# Mutations in a minibinder against a CRISPR type III-associated protein

The target is a CRISPR type III-associated protein domain-containing protein from the FCB group, possibly a single domain of it.

Target sequence: MNIKYKITFFGDWHCGSGLSSGVDVDLLVIKDENNLPFIPGKTIKGLVREAVEEINQLSKSDDDETKEMIHQAFGYFDKKNKEATKGLCFFANAELNEELKKKITEAQFSKYLYRRIASTAINDEGVAEEHSLRRIEVTIPCELYGKIIDVPEELEINIIKGLRFIKRLGQNRNRGLGRCSITIINEGGTK

Starting binder sequence: DDEEIREKLKEMREFLEKNRSDFTDEEYRILQEELDQMEETLDISNLMKYLTHFLELQEKRKKR

In silico complex, binder last:
């Protein structure tokens, strides 16, 4: 089965690209081909796995059957044999609403979705040229839409609980970035 | 930081003025008020909502 969800960011957030932009910005956020923000599916997968595992450990019994189902859904790495097992679930990228993406792209407004903030300097004592305060690019608050494909029916509830458990997303969460709420999107109100 | 926010809001206001004819007097006043609010607080948390509102009003006028 498939699960659709929405991420609502309440503050600025940073999903890093690993790239820097000269002297102005040390850490850039990831952007798609239209310069729009998104969160890679692999990032969502890791956070949901972490949440599901934590919720399972907090239950009355750390159920071995549930642990095995988690390994099947998400995959695992066998450290002994240095082998990875691919999980059954596919995590799509979380993206802006499609109509909004088209409108922002057509209007060329993508550049207004980002800003730079100062980051805490690491430590520059004794350096002749005082150390530059790092700048981190952030994305403004917005809503992103994603889906998880081929979810085992037995894990549906666990994954939904995992999604709802996530309250911060992205890097630098301990600096106040990435506050969010994830809600499940039902396929319709046709009841 | 603050200066960057002020520059972005200035550019957004300039873009609104450039497209003034796409909006009624009432729509224009509402969009200006939204920009004024962000400029006074230097809080762009609502910028995505402003952009969405701007684009929706602009499209609505073109359909008429």
């Amino acid at each position: 089965m498939n699960i659709k969800y929405k991420i609502t960011f309440f503050g600025d957030w940073h999903c890093g690209s690993g790239l820097s932009s000269g002297v102005d910005v040390d850490l850039l956020v990831i952007k798609d081909e239209n310069n729009l923000p998104f969160i890679p599916g692999k990032t969502i997968k890791g956070l949901v796995r972490e949440a599901v595992e934590e919720i399972n450990q907090l239950s009355k019994s750390d159920d071995d059957e549930t642990k095995e189902m988690i390994h099947q859904a998400f995959g695992y790495f066998d450290k002994k044999n240095k082998e990875a097992t691919k999980g059954l679930c596919f995590f799509a990228n979380a993206e802006l609403n499609e109509e909004l993406k088209k409108k922002i792209t057509e209007a060329q407004f993508s550049k207004y979705l980002y800003r730079r903030i100062a980051s805490t300097a690491i430590n520059d004592e004794g350096v002749a040229e005082e150390h530059s305060l790092r700048r981190i690019e952030v994305t403004i608050p917005c809503e992103l839409y994603g889906k998880i494909i081929d979810v085992p029916e037995e894990l549906e509830i666990n994954i939904i609980k995992g999604l709802r458990f996530i309250k911060r997303l992205g890097q630098n969460r301990n600096r106040g970035l990435g506050r969010c709420s994830i809600t499940i999107i039902n396929e319709g109100g046709t009841k | 930081d603050d200066e960057e926010i002020r520059e972005k809001l200035k550019e957004m206001r300039e873009f609104l003025e450039k497209n003034r004819s796409d909006f009624t007097d009432e729509e224009y006043r509402i969009l200006q008020e939204e920009l004024d609010q962000m400029e006074e607080t230097l809080d762009i948390s609502n910028l995505m909502k402003y952009l969405t509102h701007f684009l929706e009003l602009q499209e609505k006028r073109k359909k008429r």

All structures and effects on binding described here were predicted by computation, and none was measured.

## The binder's loop and helix 1

The first design, S45→F, was predicted to be neutral. S45, in the binder's loop, had only grazed target P141, whereas phenylalanine rested against both P141 and target F10. The extra hydrophobic contact brought no evident advantage, and the starting design remained the baseline.

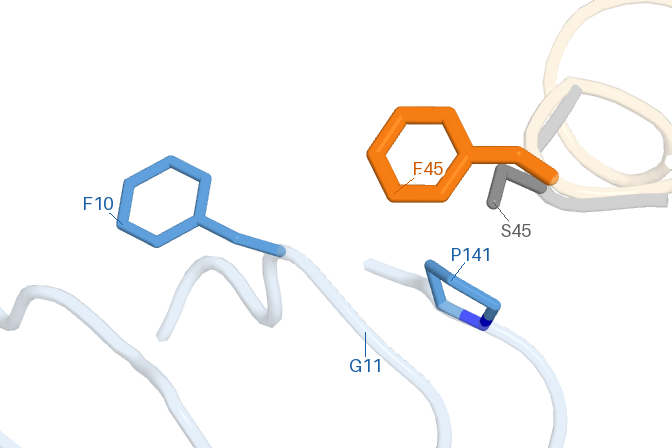
S45→F beside target F10, G11 and P141, with the old side chain in gray, the new one in orange and target residues in blue. In every panel, a dashed line is a polar contact in that particular model; some don't hold up in repeat predictions, and the text doesn't count them.

With E4→P + E56→A, predicted affinity was essentially unchanged. In helix 1, E4 had lain against target R115 and R116 and hydrogen-bonded to the R116 backbone, while proline made no lasting contact. In helix 3, position 56 only brushed target K103 as either residue. The E4 contacts therefore seemed dispensable, although the paired mutations could have offset each other. Neither was kept.

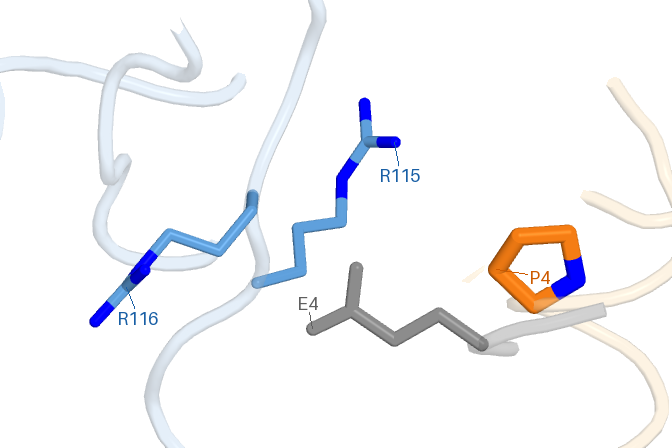
E4→P with target R115 and R116.

F15→H was predicted to strengthen binding and became the baseline. Both side chains at this helix 1 position lay against target F109, so the contacts did not explain the gain. Histidine may suit a partly exposed site by keeping a flat ring while adding polarity.

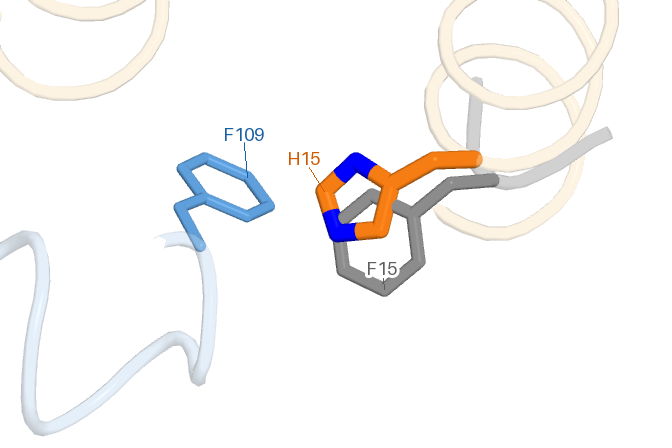
F15→H next to target F109.

## Contacts around target F109, Y112 and P141

L51→F left predicted affinity about where it was. The helix 3 leucine had contacted target F109, and the larger ring also reached target K103, I104 and A107. Binder S45 and M48 gained contacts with target P141 and I104, respectively, but binder L47 lost target I140 and binder F54 lost F109. Contact seemed to have been redistributed without net benefit, and leucine was retained.

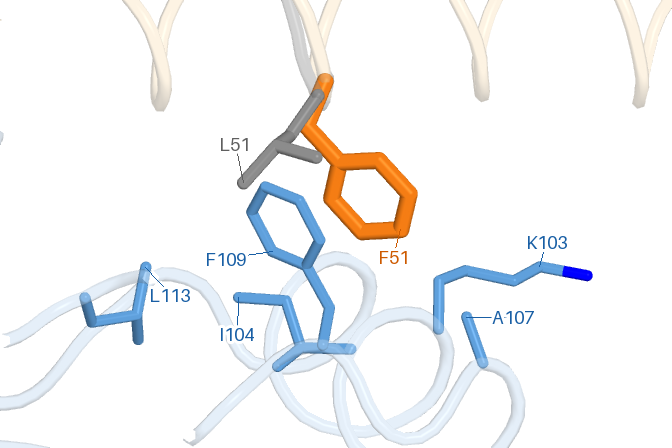
L51→F among target K103, I104, A107, F109 and L113.

The design carrying S45→W was predicted to bind more weakly and was discarded. Like phenylalanine, tryptophan replaced serine's glancing contact with fuller contact against target F10 and P141. Binder E4 and K8 also gained hydrogen bonds to the backbone of target R116 and K111, respectively. These additions did not account for the decline, but the site may tolerate a phenyl ring more easily than the bulkier indole.

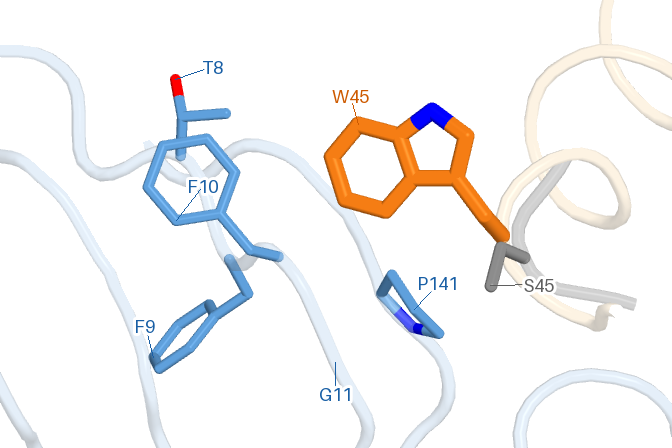
S45→W near target T8, F9, F10, G11 and P141.

Predicted affinity rose sharply with K8→I. The helix 1 lysine had hydrogen-bonded to the backbone of target Y114, whereas isoleucine settled against target Y112, and the binder shifted its pose. Binder S45 gained a hydrogen bond to target R115 and contact with P141, and binder M48 reached target I104, although binder F54 left target F109. A compact hydrophobic side chain probably suited the tyrosine ring better than a flexible, charged one, and the repositioning may have spread the benefit across the interface. This design became the baseline.

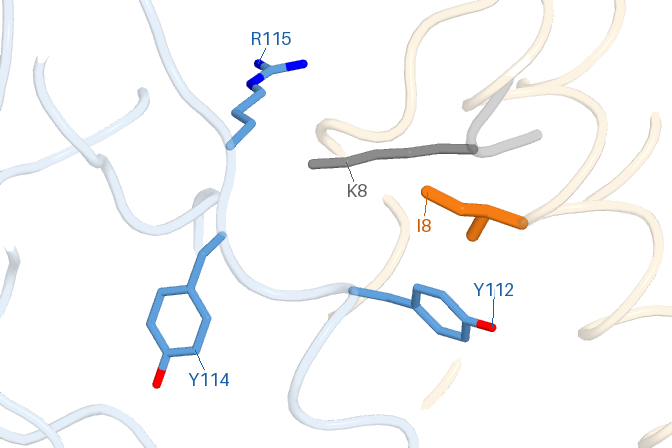
K8→I with target Y112, Y114 and R115.

On the new baseline, L51→F was predicted to be strongly deleterious. Leucine now contacted target I104 and F109, and phenylalanine added target L100 and K103. However, the hydrogen bonds from binder S45 to target R115 and from binder Q58 to target K103 disappeared, as did the contact between binder L55 and target E99. The shifted pose apparently had less room for a ring that the earlier one had tolerated, so L51 stayed.

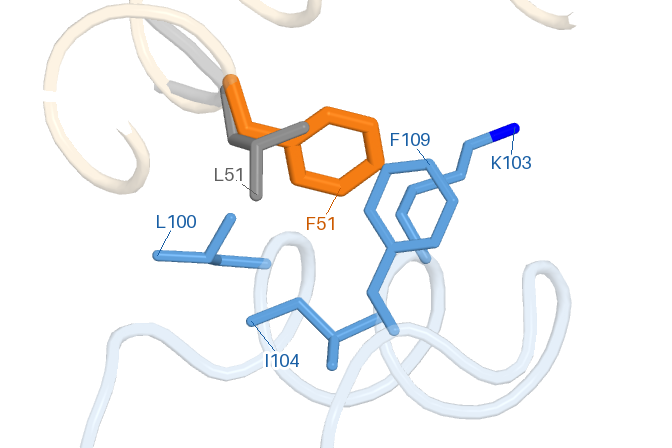
L51→F among target L100, K103, I104 and F109.

## Along helices 3 and 1

E59→P was expected to reduce affinity greatly and was not adopted. E59 had touched target E99 despite their shared negative charge. Proline removed that pairing but made no persistent contact, and binder S45 lost its hydrogen bond to target R115. Because proline cannot donate a backbone hydrogen bond, distortion of helix 3 plausibly outweighed any electrostatic relief.

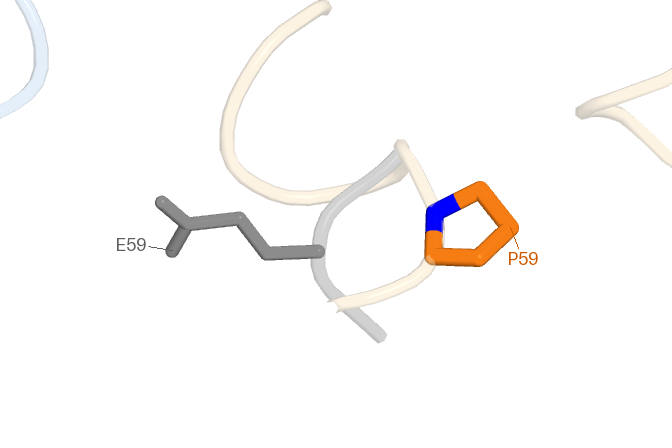
E59→P, with the old binder superimposed on the new pose and no target residue close enough to draw.

Predicted affinity fell steeply with M12→Y. The helix 1 methionine had spanned target F109 and Y112. Tyrosine kept the Y112 contact and hydrogen-bonded to that residue's backbone, but no longer reached F109. Binder E11 also lost its close fit against Y112, and the bond from binder S45 to target R115 broke. Flexible methionine, which was retained, probably fitted between the aromatic residues better than a rigid ring could.

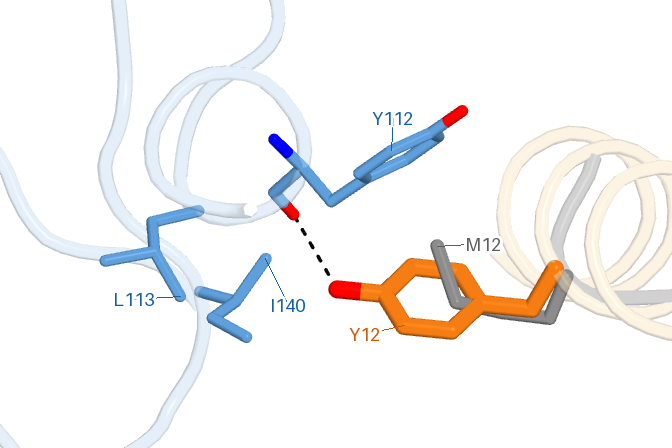
M12→Y with target Y112, L113 and I140, the old binder superimposed on the new pose.

K62→G was predicted to weaken binding and was not carried forward. K62, near the end of helix 3, had been close to the similarly charged target K103, while glycine had no consistent contact. Removing a possible repulsion was thus not enough, perhaps because glycine destabilized the helix.

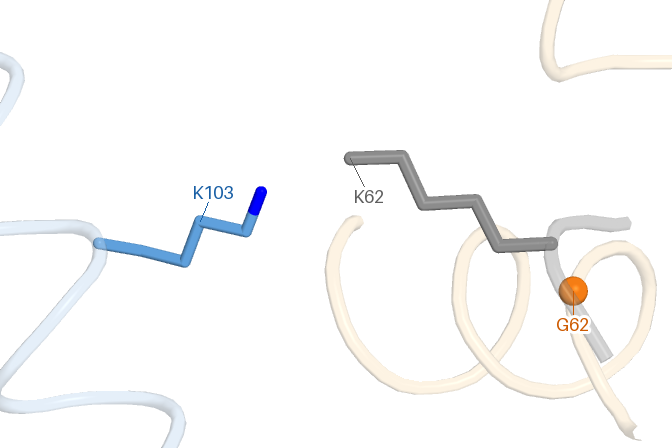
K62→G near target K103.

The pair E11→D + L55→R was expected to enhance affinity and became the baseline. In helix 1, the shorter aspartate preserved both the hydrogen bond to target Y112 and the contact against it. In helix 3, arginine kept leucine's contacts with target E99 and L100 but dropped target K103. Arginine could suit this mixed surface by offering an aliphatic stem to L100 and positive charge near E99, although no salt bridge was modelled. The benefit could not be assigned to either mutation alone.

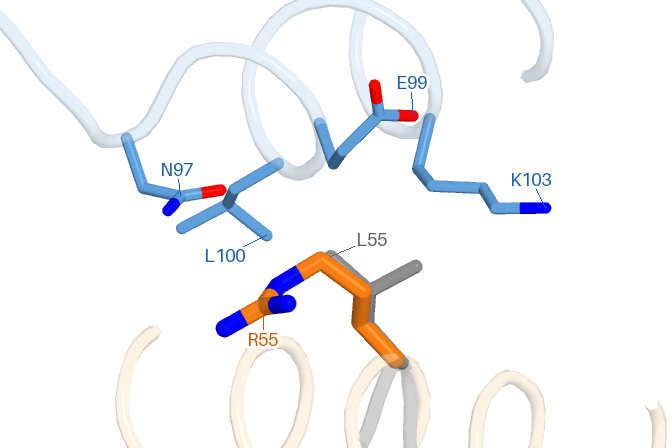
L55→R beside target N97, E99, L100 and K103.

The design with E4→Q + R55→L was predicted to bind much more weakly. E4 had no stable contact in the baseline, whereas glutamine hydrogen-bonded to the backbone of target R116. The restored leucine contacted target K103 and F109 in place of E99 and L100. Binder D43 lost its salt bridge to target R115, and binder K62 moved away from K103. The result was consistent with a useful role for R55 but did not isolate it, and both mutations were dropped.

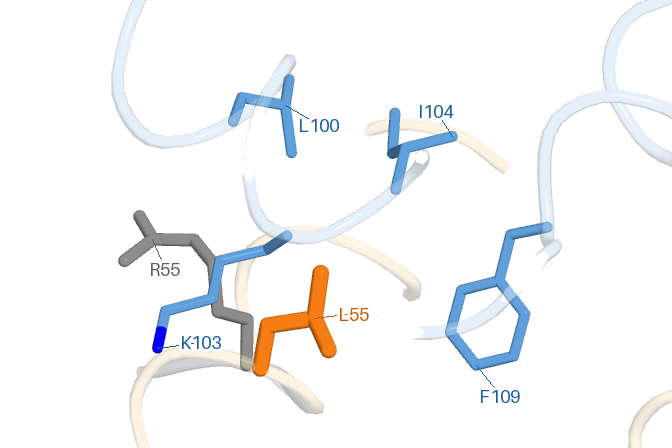
R55→L with target L100, K103, I104 and F109, the old binder superimposed on the new pose.

## The loop near target R115 and the interface margins

I44→L + E59→D produced a large fall in predicted affinity, leaving the baseline in place. In the loop, I44 had lightly touched target Y112, R115 and I140, and leucine retained only the slight I140 contact. Aspartate at position 59 still faced the negative charge of target E99. Binder R55 gained contact with target K103, but binder D43 and S45 both lost their bonds to R115, and binder M48 lost I140. Disturbance of the loop's attachment was a plausible cause.

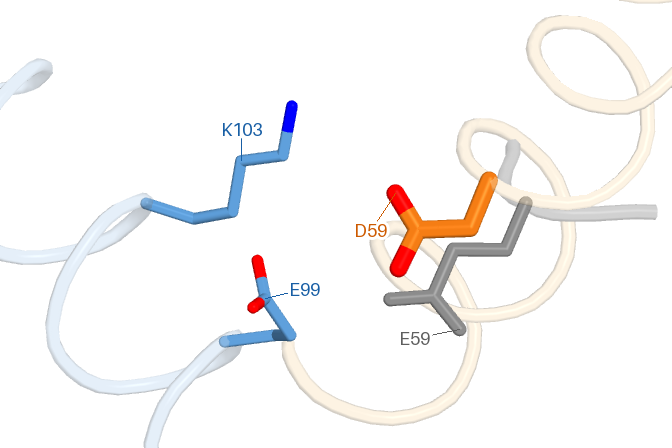
E59→D near target E99 and K103.

E4→Q + K10→R was predicted to be neutral and was not kept. Neither helix 1 position engaged the target consistently, before or after mutation. This tolerance suggested that R55→L had been the more costly partner in the earlier pairing with E4→Q.

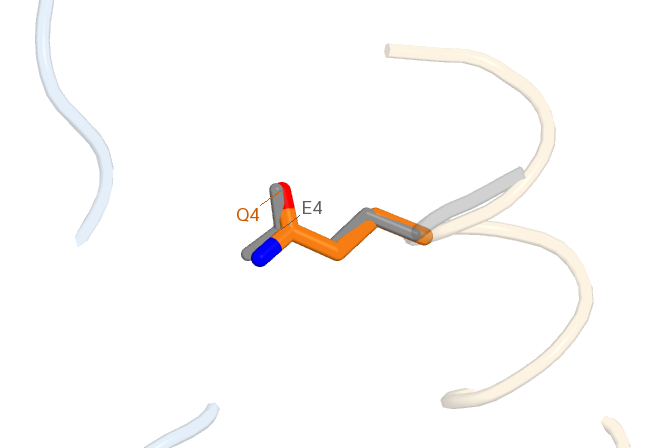
E4→Q, with no target residue near enough to be shown.

On its own, I44→L was predicted to be deleterious, and isoleucine was retained. Leucine again grazed only target I140, losing Y112 and R115, while the salt bridge from binder D43 and the hydrogen bond from binder S45 to R115 both vanished. The β-branched isoleucine may shape the loop so that its neighbors can reach R115. The steeper decline with E59→D included suggested an additional cost from that mutation.

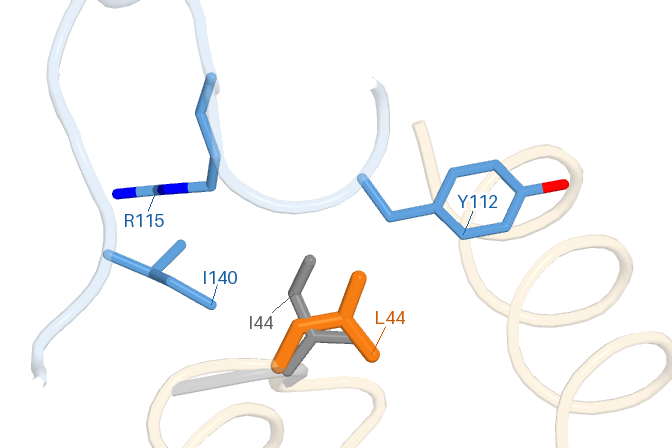
I44→L with target Y112, R115 and I140.

## The resulting interface

The best design carried K8→I + E11→D + F15→H + L55→R. It was predicted to bind far more tightly than the starting design, with a confidently modelled interface.

Final binder sequence: DDEEIREILKDMREHLEKNRSDFTDEEYRILQEELDQMEETLDISNLMKYLTHFRELQEKRKKR

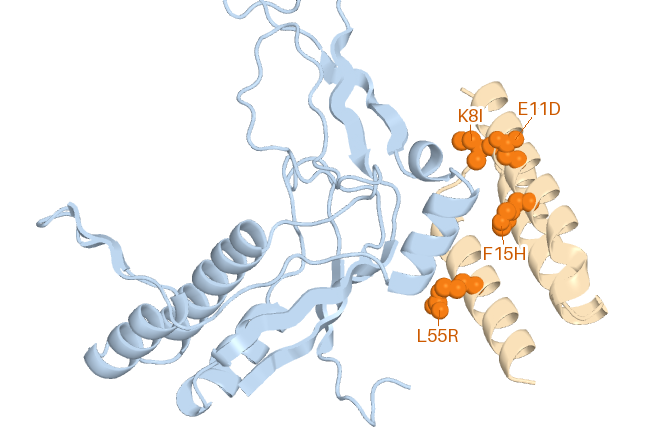
The final complex, with the target in pale blue, the binder in pale orange and side chains that differ from the start as orange spheres.

The predictions favor a binder that covers target F109 and Y112 from helix 1, using a compact hydrophobic residue at position 8, flexible methionine at 12, histidine at 15 and a hydrogen-bonding side chain such as aspartate at 11. Helix 3 supplies the other hydrophobic contacts: binder L47 meets target I140, M48 reaches target L96, L100, I104, L113, I140 and C142, and L51 meets target I104 and F109. Of these three, only position 51 was varied. At the polar margin, the favored arrangement places binder R55 beside target E99 and L100, with binder Q58 hydrogen-bonded to target K103. In the loop, binder D43 and S45 engage target R115, apparently supported by I44.

The predictions disfavor tyrosine at binder position 12, leucine at 44, tryptophan at 45 and, in the final pose, phenylalanine at 51. They also argue against removing like-charge pairs at 59 and 62 with helix-breaking proline or glycine. Added contacts alone were a poor guide to predicted affinity, and every large decline came with the loss of a bond between the binder's loop and target R115.